Mutating a nanobody against a DUF6881 protein

The target is a DUF6881 domain-containing protein from Thermoactinomycetaceae, possibly just one domain of it: MAKEIATFTYVSVDWIHSHPDEPYKFFCELDSQRYETRKLVFYKNEAVGYASEHVEHLDFLSPEPYPDDLQYIFDQSNDYEVFVGTEIGKEVFELLWDRYVK

The starting binder is a 125-residue nanobody (VHH): QVQLVESGGGSVQAGGSLRLSCAASGKTSDVNAFGWFRQAPGKEREGVAALLKVIGRPYYADSVKGRFTVSLDNAKNTVYLQMNSLKPEDTALYYCAAFKNPASSFSRPDSVDYWGQGTQVTVSA

Computed backbone of the complex, before any changes:
Amino acid sequence: MAKEIATFTYVSVDWIHSHPDEPYKFFCELDSQRYETRKLVFYKNEAVGYASEHVEHLDFLSPEPYPDDLQYIFDQSNDYEVFVGTEIGKEVFELLWDRYVK
Amino acid sequence: QVQLVESGGGSVQAGGSLRLSCAASGKTSDVNAFGWFRQAPGKEREGVAALLKVIGRPYYADSVKGRFTVSLDNAKNTVYLQMNSLKPEDTALYYCAAFKNPASSFSRPDSVDYWGQGTQVTVSA
Repeated sequence: MAKEIATFTYVSVDWIHSHPDEPYKFFCELDSQRYETRKLVFYKNEAVGYASEHVEHLDFLSPEPYPDDLQYIFDQSNDYEVFVGTEIGKEVFELLWDRYVK
Repeated sequence: QVQLVESGGGSVQAGGSLRLSCAASGKTSDVNAFGWFRQAPGKEREGVAALLKVIGRPYYADSVKGRFTVSLDNAKNTVYLQMNSLKPEDTALYYCAAFKNPASSFSRPDSVDYWGQGTQVTVSA
């Protein structure tokens, strides 16, 4: 019958650090294998990057999958920086995507 | 405490492709980013590509953007550099690099904590 429809997970990642040229926040759509399919990237100078299979502006899709456990993202934090991953709703991601990409 | 061993170098005609591999061993849990640098004869070592491990964020030098792709196989602790559309100016000794401090500049050699021994890439016209 019908094949399983692809499901997406939506996450945000806060990246707290002192580098002026690196992003501070990501909003990501992940496929079932946890690869980025769309993302928004927020820079400290107020620039907003975005990427998908079809468009790239100031950023690229990650070639690597995200870990299943978002605590793993926080566990990579050290004396120099903090990473915080949070699951978010599809509706939140879509609003942001429509605002900045279209 | 981290050892990096590159492989996959060789000679190729302009327009061709090569895939470099870098196997990491030892206390790799301390590594937060991997990178690739290259050094042509008489030139300074320059950053080519890097990958921030936590969020899989890639960085590329302008000269290779769109042609090279960095990736990681976490299960094998192996980082790759896929090099497409190679040009004679890509000829260099390519080094794998590992960074403990992800807030470091990935383009600067003095930010690297561990180096590989290098693998030669030669691109003929």

The target site includes strand residues such as W15, F26, Y43 and F83, a helical stretch from Y72 to Q76, and loops around E22, S62 and N78. Both chains are numbered sequentially, without an antibody numbering scheme. Nothing here was measured: every structure and every effect on binding is a computed prediction.

Each variant is made from, and compared with, the parent, meaning the best design up to that point. The first parent is the starting nanobody, which cannot be placed on the target with confidence.

1. Would L51K in CDR2, together with S104Y in CDR3, tighten or loosen the predicted grip on the target? Loosen it. The mutations introduce a positive charge and a bulky ring, but neither parent nor variant has a reliable pose. The loss cannot be traced to a contact or to either mutation alone.

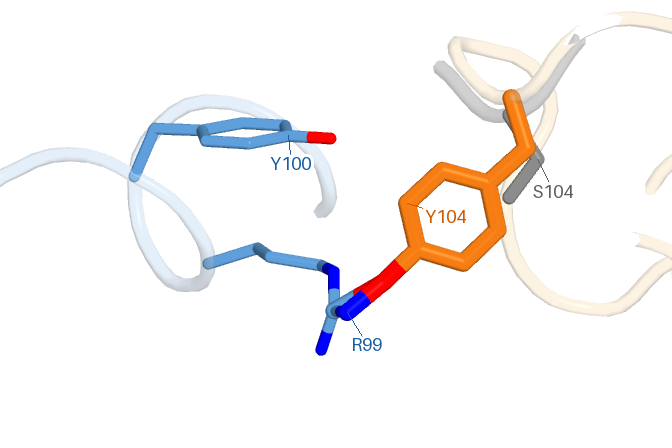
S104Y near target R99 and Y100, with the parent overlaid on the variant's pose; the old side chain is gray, the new one orange and target residues blue. The close-ups each come from a single predicted structure, whose polar contacts are dashed; some don't hold up in repeat predictions, and the text doesn't count them.

2. For the R57A variant, which way does predicted binding move? Downward. Alanine strips a long, positively charged side chain from CDR2. The binder's placement stays uncertain, so no particular interaction can be blamed.

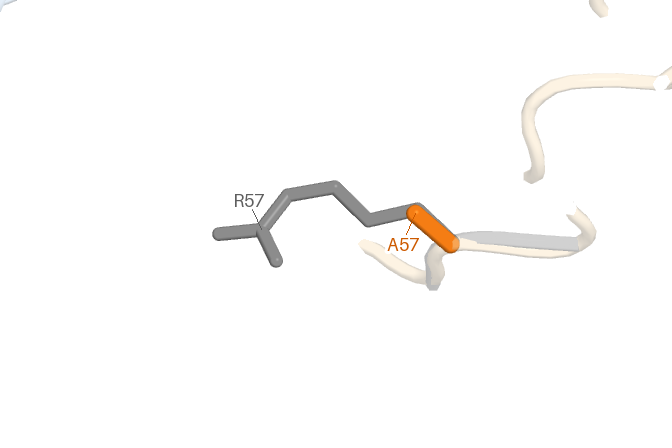
R57A with the parent overlaid on the variant's pose, and no target residue near enough to draw.

3. What's the likely effect of K100L? A predicted loss in binding. This CDR3 mutation exchanges a charged side chain for a hydrophobic one, but there is still no dependable complex to explain the result.

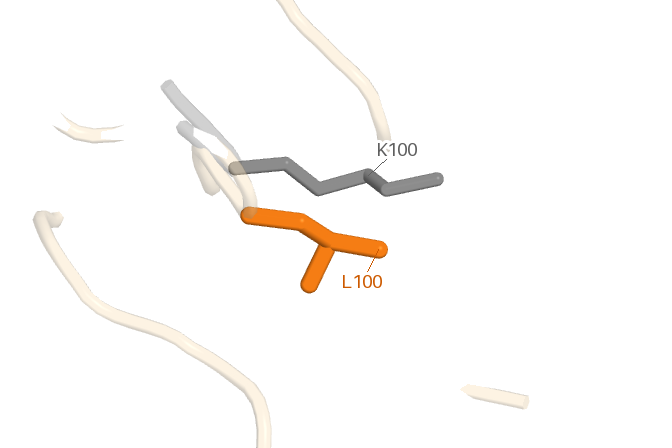
K100L, with no target residue near enough to draw.

4. Would N32Y tighten or loosen the modelled grip? Neither, likely. The CDR1 tyrosine does come with a credible pose, in which it lies against target E81 and hydrogen-bonds to it. That brings no clear advantage, and the mutation is not kept.

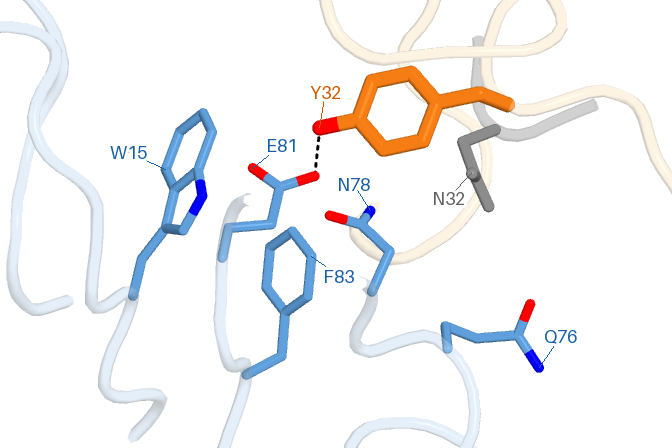
N32Y beside target W15, Q76, N78, E81 and F83.

5. In which direction does R57D shift predicted binding? Downward. Aspartate reverses the charge, which could be unwelcome on a target rich in acidic residues. Neutral alanine also loses, however, so removing arginine's long side chain may be the shared cause. Without a reliable pose, this remains a guess.

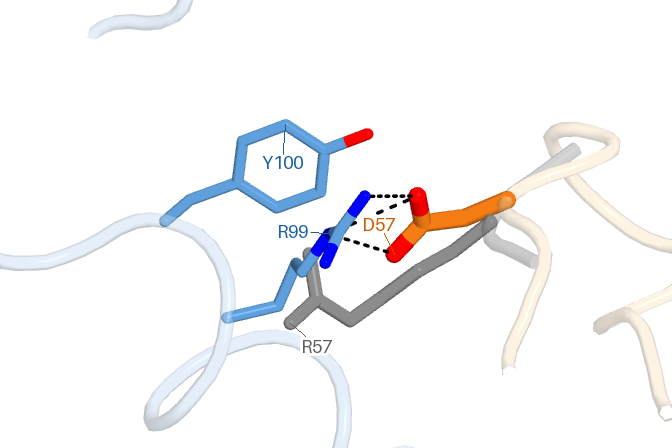
R57D near target R99 and Y100, with the parent overlaid on the variant's pose.

6. What's the likely effect of L52Q? Binding is expected to weaken. A hydrophobic CDR2 side chain becomes polar, and the nanobody still has no settled position from which to read a reason.

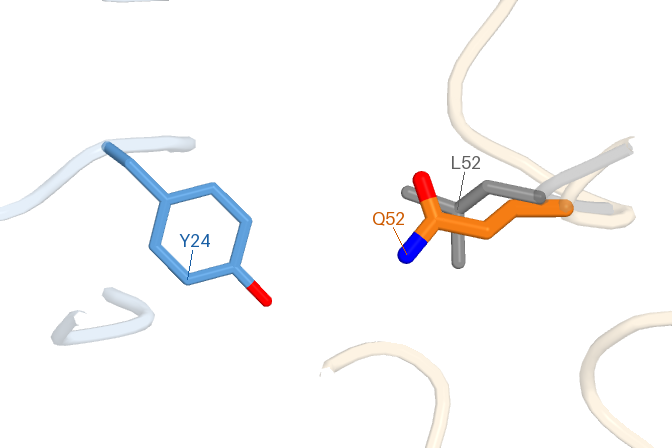
L52Q near target Y24, with the parent overlaid on the variant's pose.

7. Would V54Y tighten or loosen the predicted grip? Loosen it. Tyrosine is much larger than the CDR2 valine it replaces, but the pose is too uncertain to show whether size is the problem.

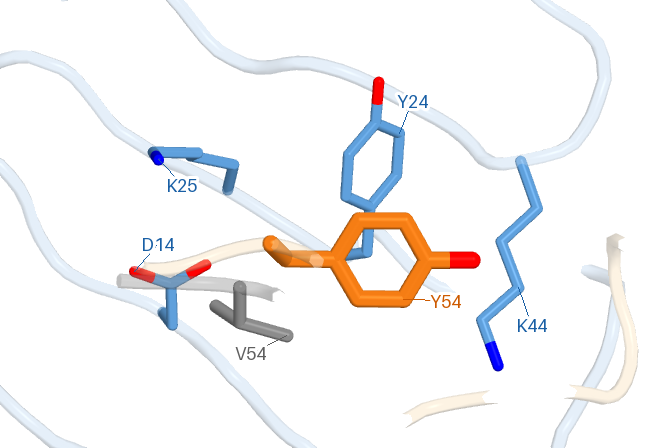
V54Y near target D14, Y24, K25 and K44, with the parent overlaid on the variant's pose.

8. For the A103P variant, which way does computed binding go? It deteriorates. Proline restricts the CDR3 backbone and removes an amide hydrogen that could donate a hydrogen bond. Either might matter, though there are no trustworthy contacts to confirm it.

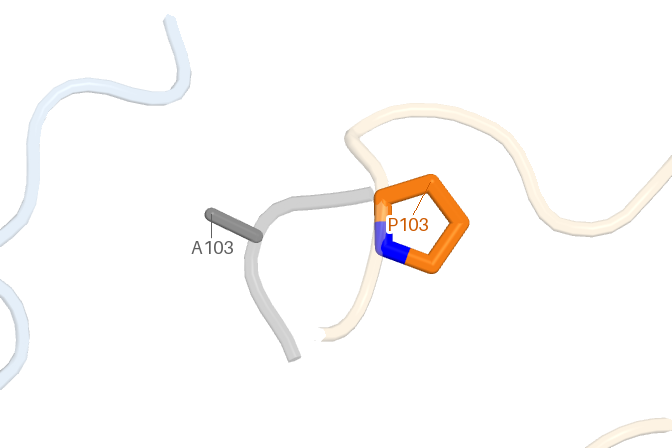
A103P with the parent overlaid on the variant's pose, and no target residue near enough to draw.

9. What's the likely effect of N101I? A loss in modelled binding. Isoleucine lacks the hydrogen-bonding side chain of this CDR3 asparagine. Neither design docks convincingly, so any lost partner is unidentified.

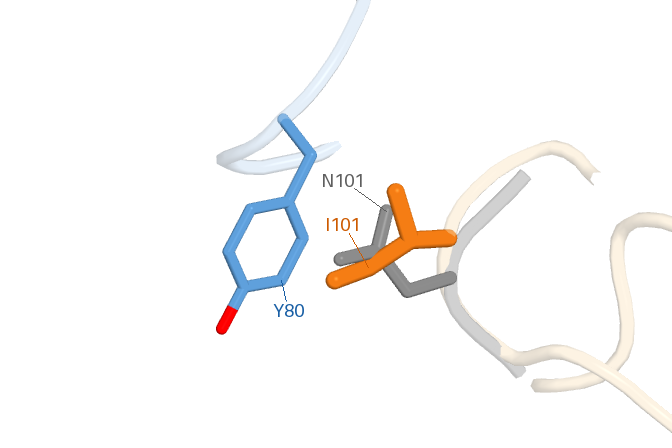
N101I near target Y80.

10. Would S104G tighten or loosen the predicted grip? Tighten it, by a large margin. The nanobody now takes a well-defined pose, with the backbone of G104 hydrogen-bonded to target E22. Glycine has no side chain and reaches backbone angles that other residues disfavor, which may let CDR3 settle against this target loop. This variant becomes the parent.

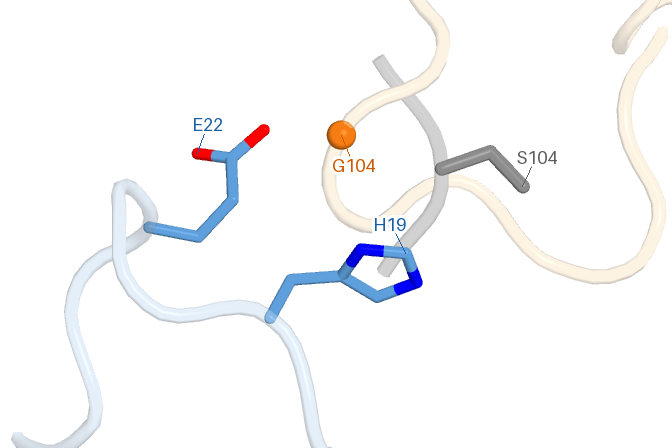
S104G beside target H19 and E22, with the parent overlaid on the variant's pose.

11. For the R57Y variant, which way does predicted binding move? In no clear direction. Arginine forms salt bridges with target E22 and D59, rests against P23 and F26, and hydrogen-bonds to Y43. Tyrosine gives up the salt bridges but keeps the other interactions, while reaching W15 and hydrogen-bonding to D59. Aromatic packing seems to repay the lost charge pairing about evenly. The parent stays unchanged.

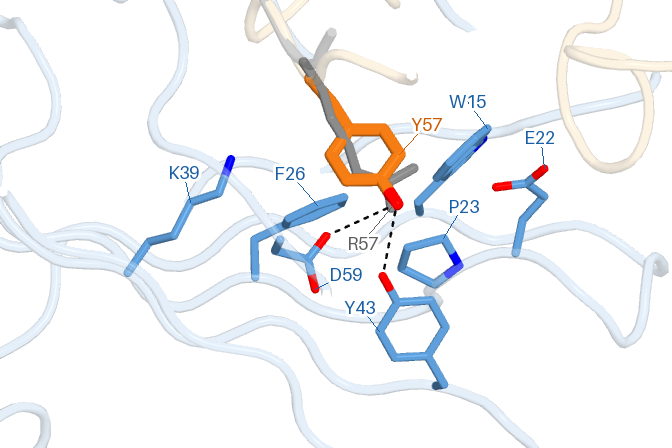
R57Y among target W15, E22, P23, F26, K39, Y43 and D59.

12. What's the likely effect of N101Y combined with S105G? Binding is predicted to weaken. Binder N101 hydrogen-bonds to target N78 and leans on Y80, whereas tyrosine touches both without the bond. Position 105 only grazes target E22 in either form, and binder F106 gains contact with W15 and E22. The missing hydrogen bond is a plausible cause, but this variant cannot separate the mutations.

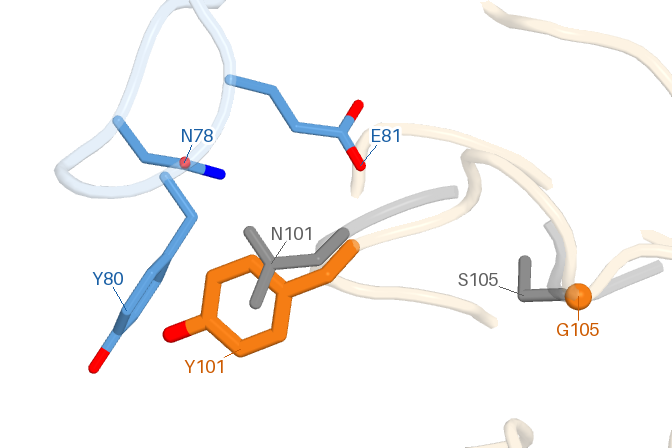
The N101Y and S105G variant beside target N78, Y80 and E81.

13. Would A103L tighten or loosen the modelled grip? Loosen it drastically. Alanine nestles against target W15, H17 and H19, with backbone hydrogen bonds to H19 and E81. With leucine, the binder no longer has a reliable pose. The space probably fits a methyl group and little more. Proline's earlier loss is consistent with a snug site that also relies on the backbone.

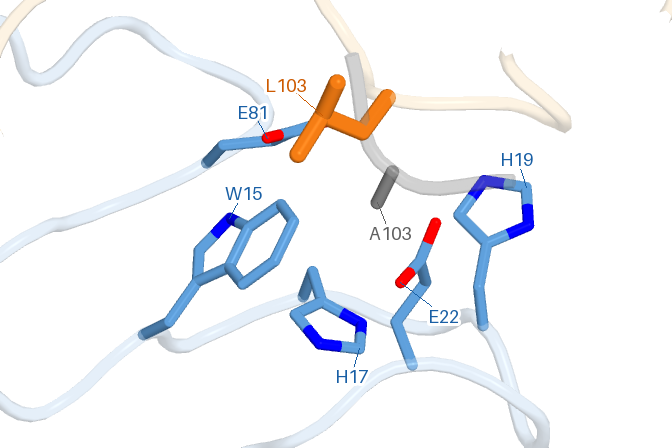
A103L among target W15, H17, H19, E22 and E81, with the variant overlaid on the parent's pose.

14. For the variant with both N32R and R57Y, which way does predicted binding move? Upward. R32 touches target Q76 and hydrogen-bonds to its backbone, just as asparagine does. Y57 again gives up the salt bridges, adds contact with W15, and retains P23, F26 and the bond to Y43. R57Y alone makes little difference on this same parent, so the gain may come from N32R or from the combination. The contacts do not settle which. Both mutations pass into the new parent.

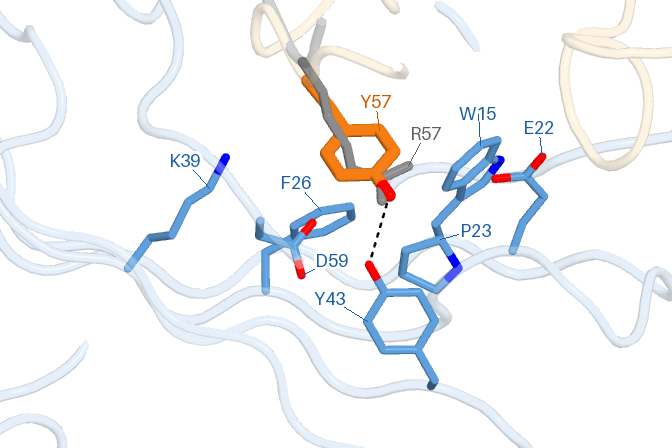
R57Y in the double mutant, among target W15, E22, P23, F26, K39, Y43 and D59.

15. What's the likely effect of N101Y by itself? An expected loss in binding. Tyrosine still meets target Y80, but the hydrogen bond to N78 disappears, as does the one from the backbone of binder K100 to N78. This isolates N101Y as unfavorable. Since isoleucine also loses here, asparagine's compact amide appears to matter more than added hydrophobic surface.

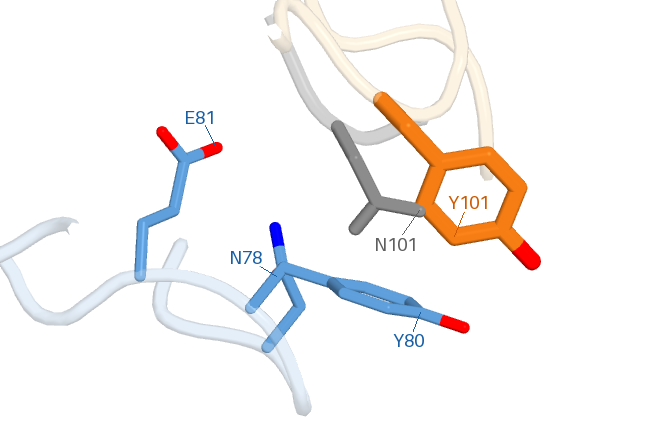
N101Y beside target N78, Y80 and E81.

16. Would G56S tighten or loosen the predicted grip? Loosen it. The CDR2 serine preserves the backbone hydrogen bond to target S62 and adds contact with E64. Nearby, binder I55 moves from target V13 to I73, and Y57 gains contact with D59. In CDR3, however, the backbone bonds from K100 to target N78 and from A103 to E81 are lost. Even a small side chain here may shift how the whole nanobody sits.

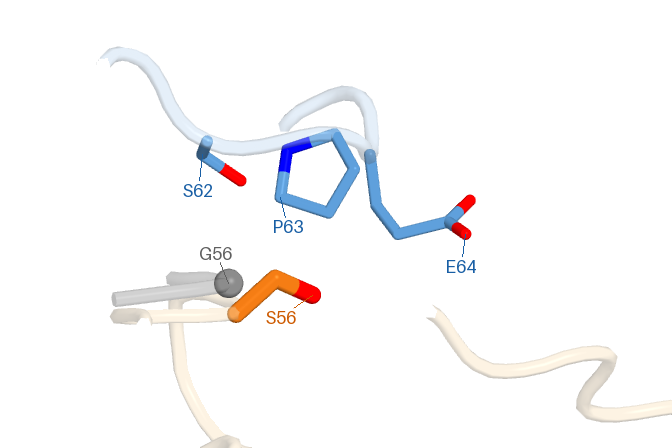
G56S beside target S62, P63 and E64.

17. For the P102A variant, which way does computed binding go? It improves. The CDR3 proline merely rests on target E81. Alanine instead sits against W15 and F83 and forms a backbone hydrogen bond to E81, plausibly because replacing proline frees an amide hydrogen.

CDR2 adjusts too. Binder Y59 gains a hydrogen bond to target E22, Y57 trades contact with W15 for D59, I55 trades V13 for I73, and L52 leaves F83. Some of these shifts also accompany G56S, so the new fit at position 102 is the more persuasive explanation. This variant becomes the parent.

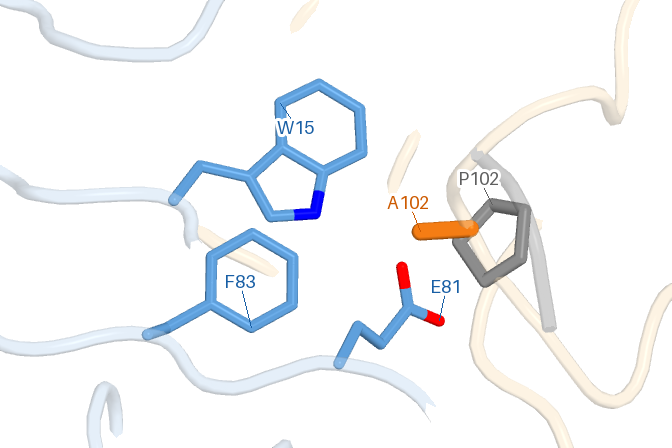
P102A beside target W15, E81 and F83.

18. What's the likely effect of R32L? Likely no real change in predicted binding. Leucine gives up arginine's contact and backbone hydrogen bond with target Q76 and lies against F83 instead. Binder L52 also regains F83 and A103 reaches Y80, but A103 loses W15 and H17, and N101 loses its bond to N78. The gains and losses seem to cancel, suggesting that a positive charge is not essential at position 32. The parent keeps R32.

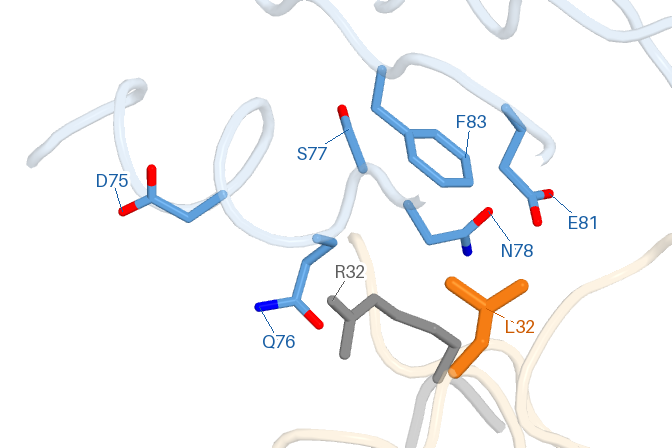
R32L among target D75, Q76, S77, N78, E81 and F83.

The best design overall is variant 17, which carries N32R, R57Y, P102A and S104G. It has a confidently modelled interface and is predicted to bind far better than the starting nanobody.

Its sequence is: QVQLVESGGGSVQAGGSLRLSCAASGKTSDVRAFGWFRQAPGKEREGVAALLKVIGYPYYADSVKGRFTVSLDNAKNTVYLQMNSLKPEDTALYYCAAFKNAAGSFSRPDSVDYWGQGTQVTVSA

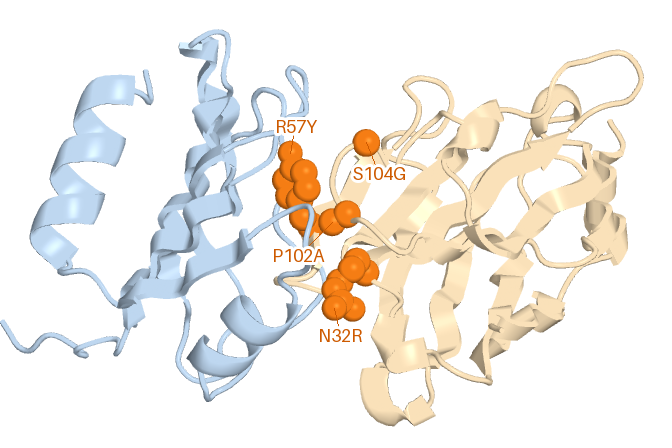
The final complex, with the target pale blue, the binder pale orange and the side chains that differ from the start shown as orange spheres.

What does this target want from a binder? The predictions favor a CDR3 with small side chains and a backbone free to hydrogen-bond. Glycine at binder position 104 bonds to target E22 and brings the largest gain. Alanines at 102 and 103 fit against the target surface formed by W15, H17, H19 and F83 while their backbones engage E81. Asparagine at 101 and the backbone of K100 hold target N78.

In CDR2, the predictions favor glycine at 56, against target S62, and a large side chain at 57 that can both cover P23 and F26 and hydrogen-bond to Y43. Tyrosine and arginine both serve. Hydrophobic L51, L52, V54 and I55 cover target residues including P63, W15, F83, Y66 and I73, although the variants say less about their individual importance.

Binder Y59 adds a hydrogen bond to target E22, and framework residues K65, L72 and N74 meet target F60, E64 and Y72, respectively. Position 32 in CDR1 looks tolerant, with arginine and leucine predicted to do about equally well.

The predictions argue against bulk at binder position 103, proline at 102 or 103, serine in place of glycine at 56 or 104, and tyrosine or isoleucine at 101. With less certainty, because those variants lack reliable poses, they also disfavor alanine or aspartate at 57, glutamine at 52, tyrosine at 54 and leucine at 100.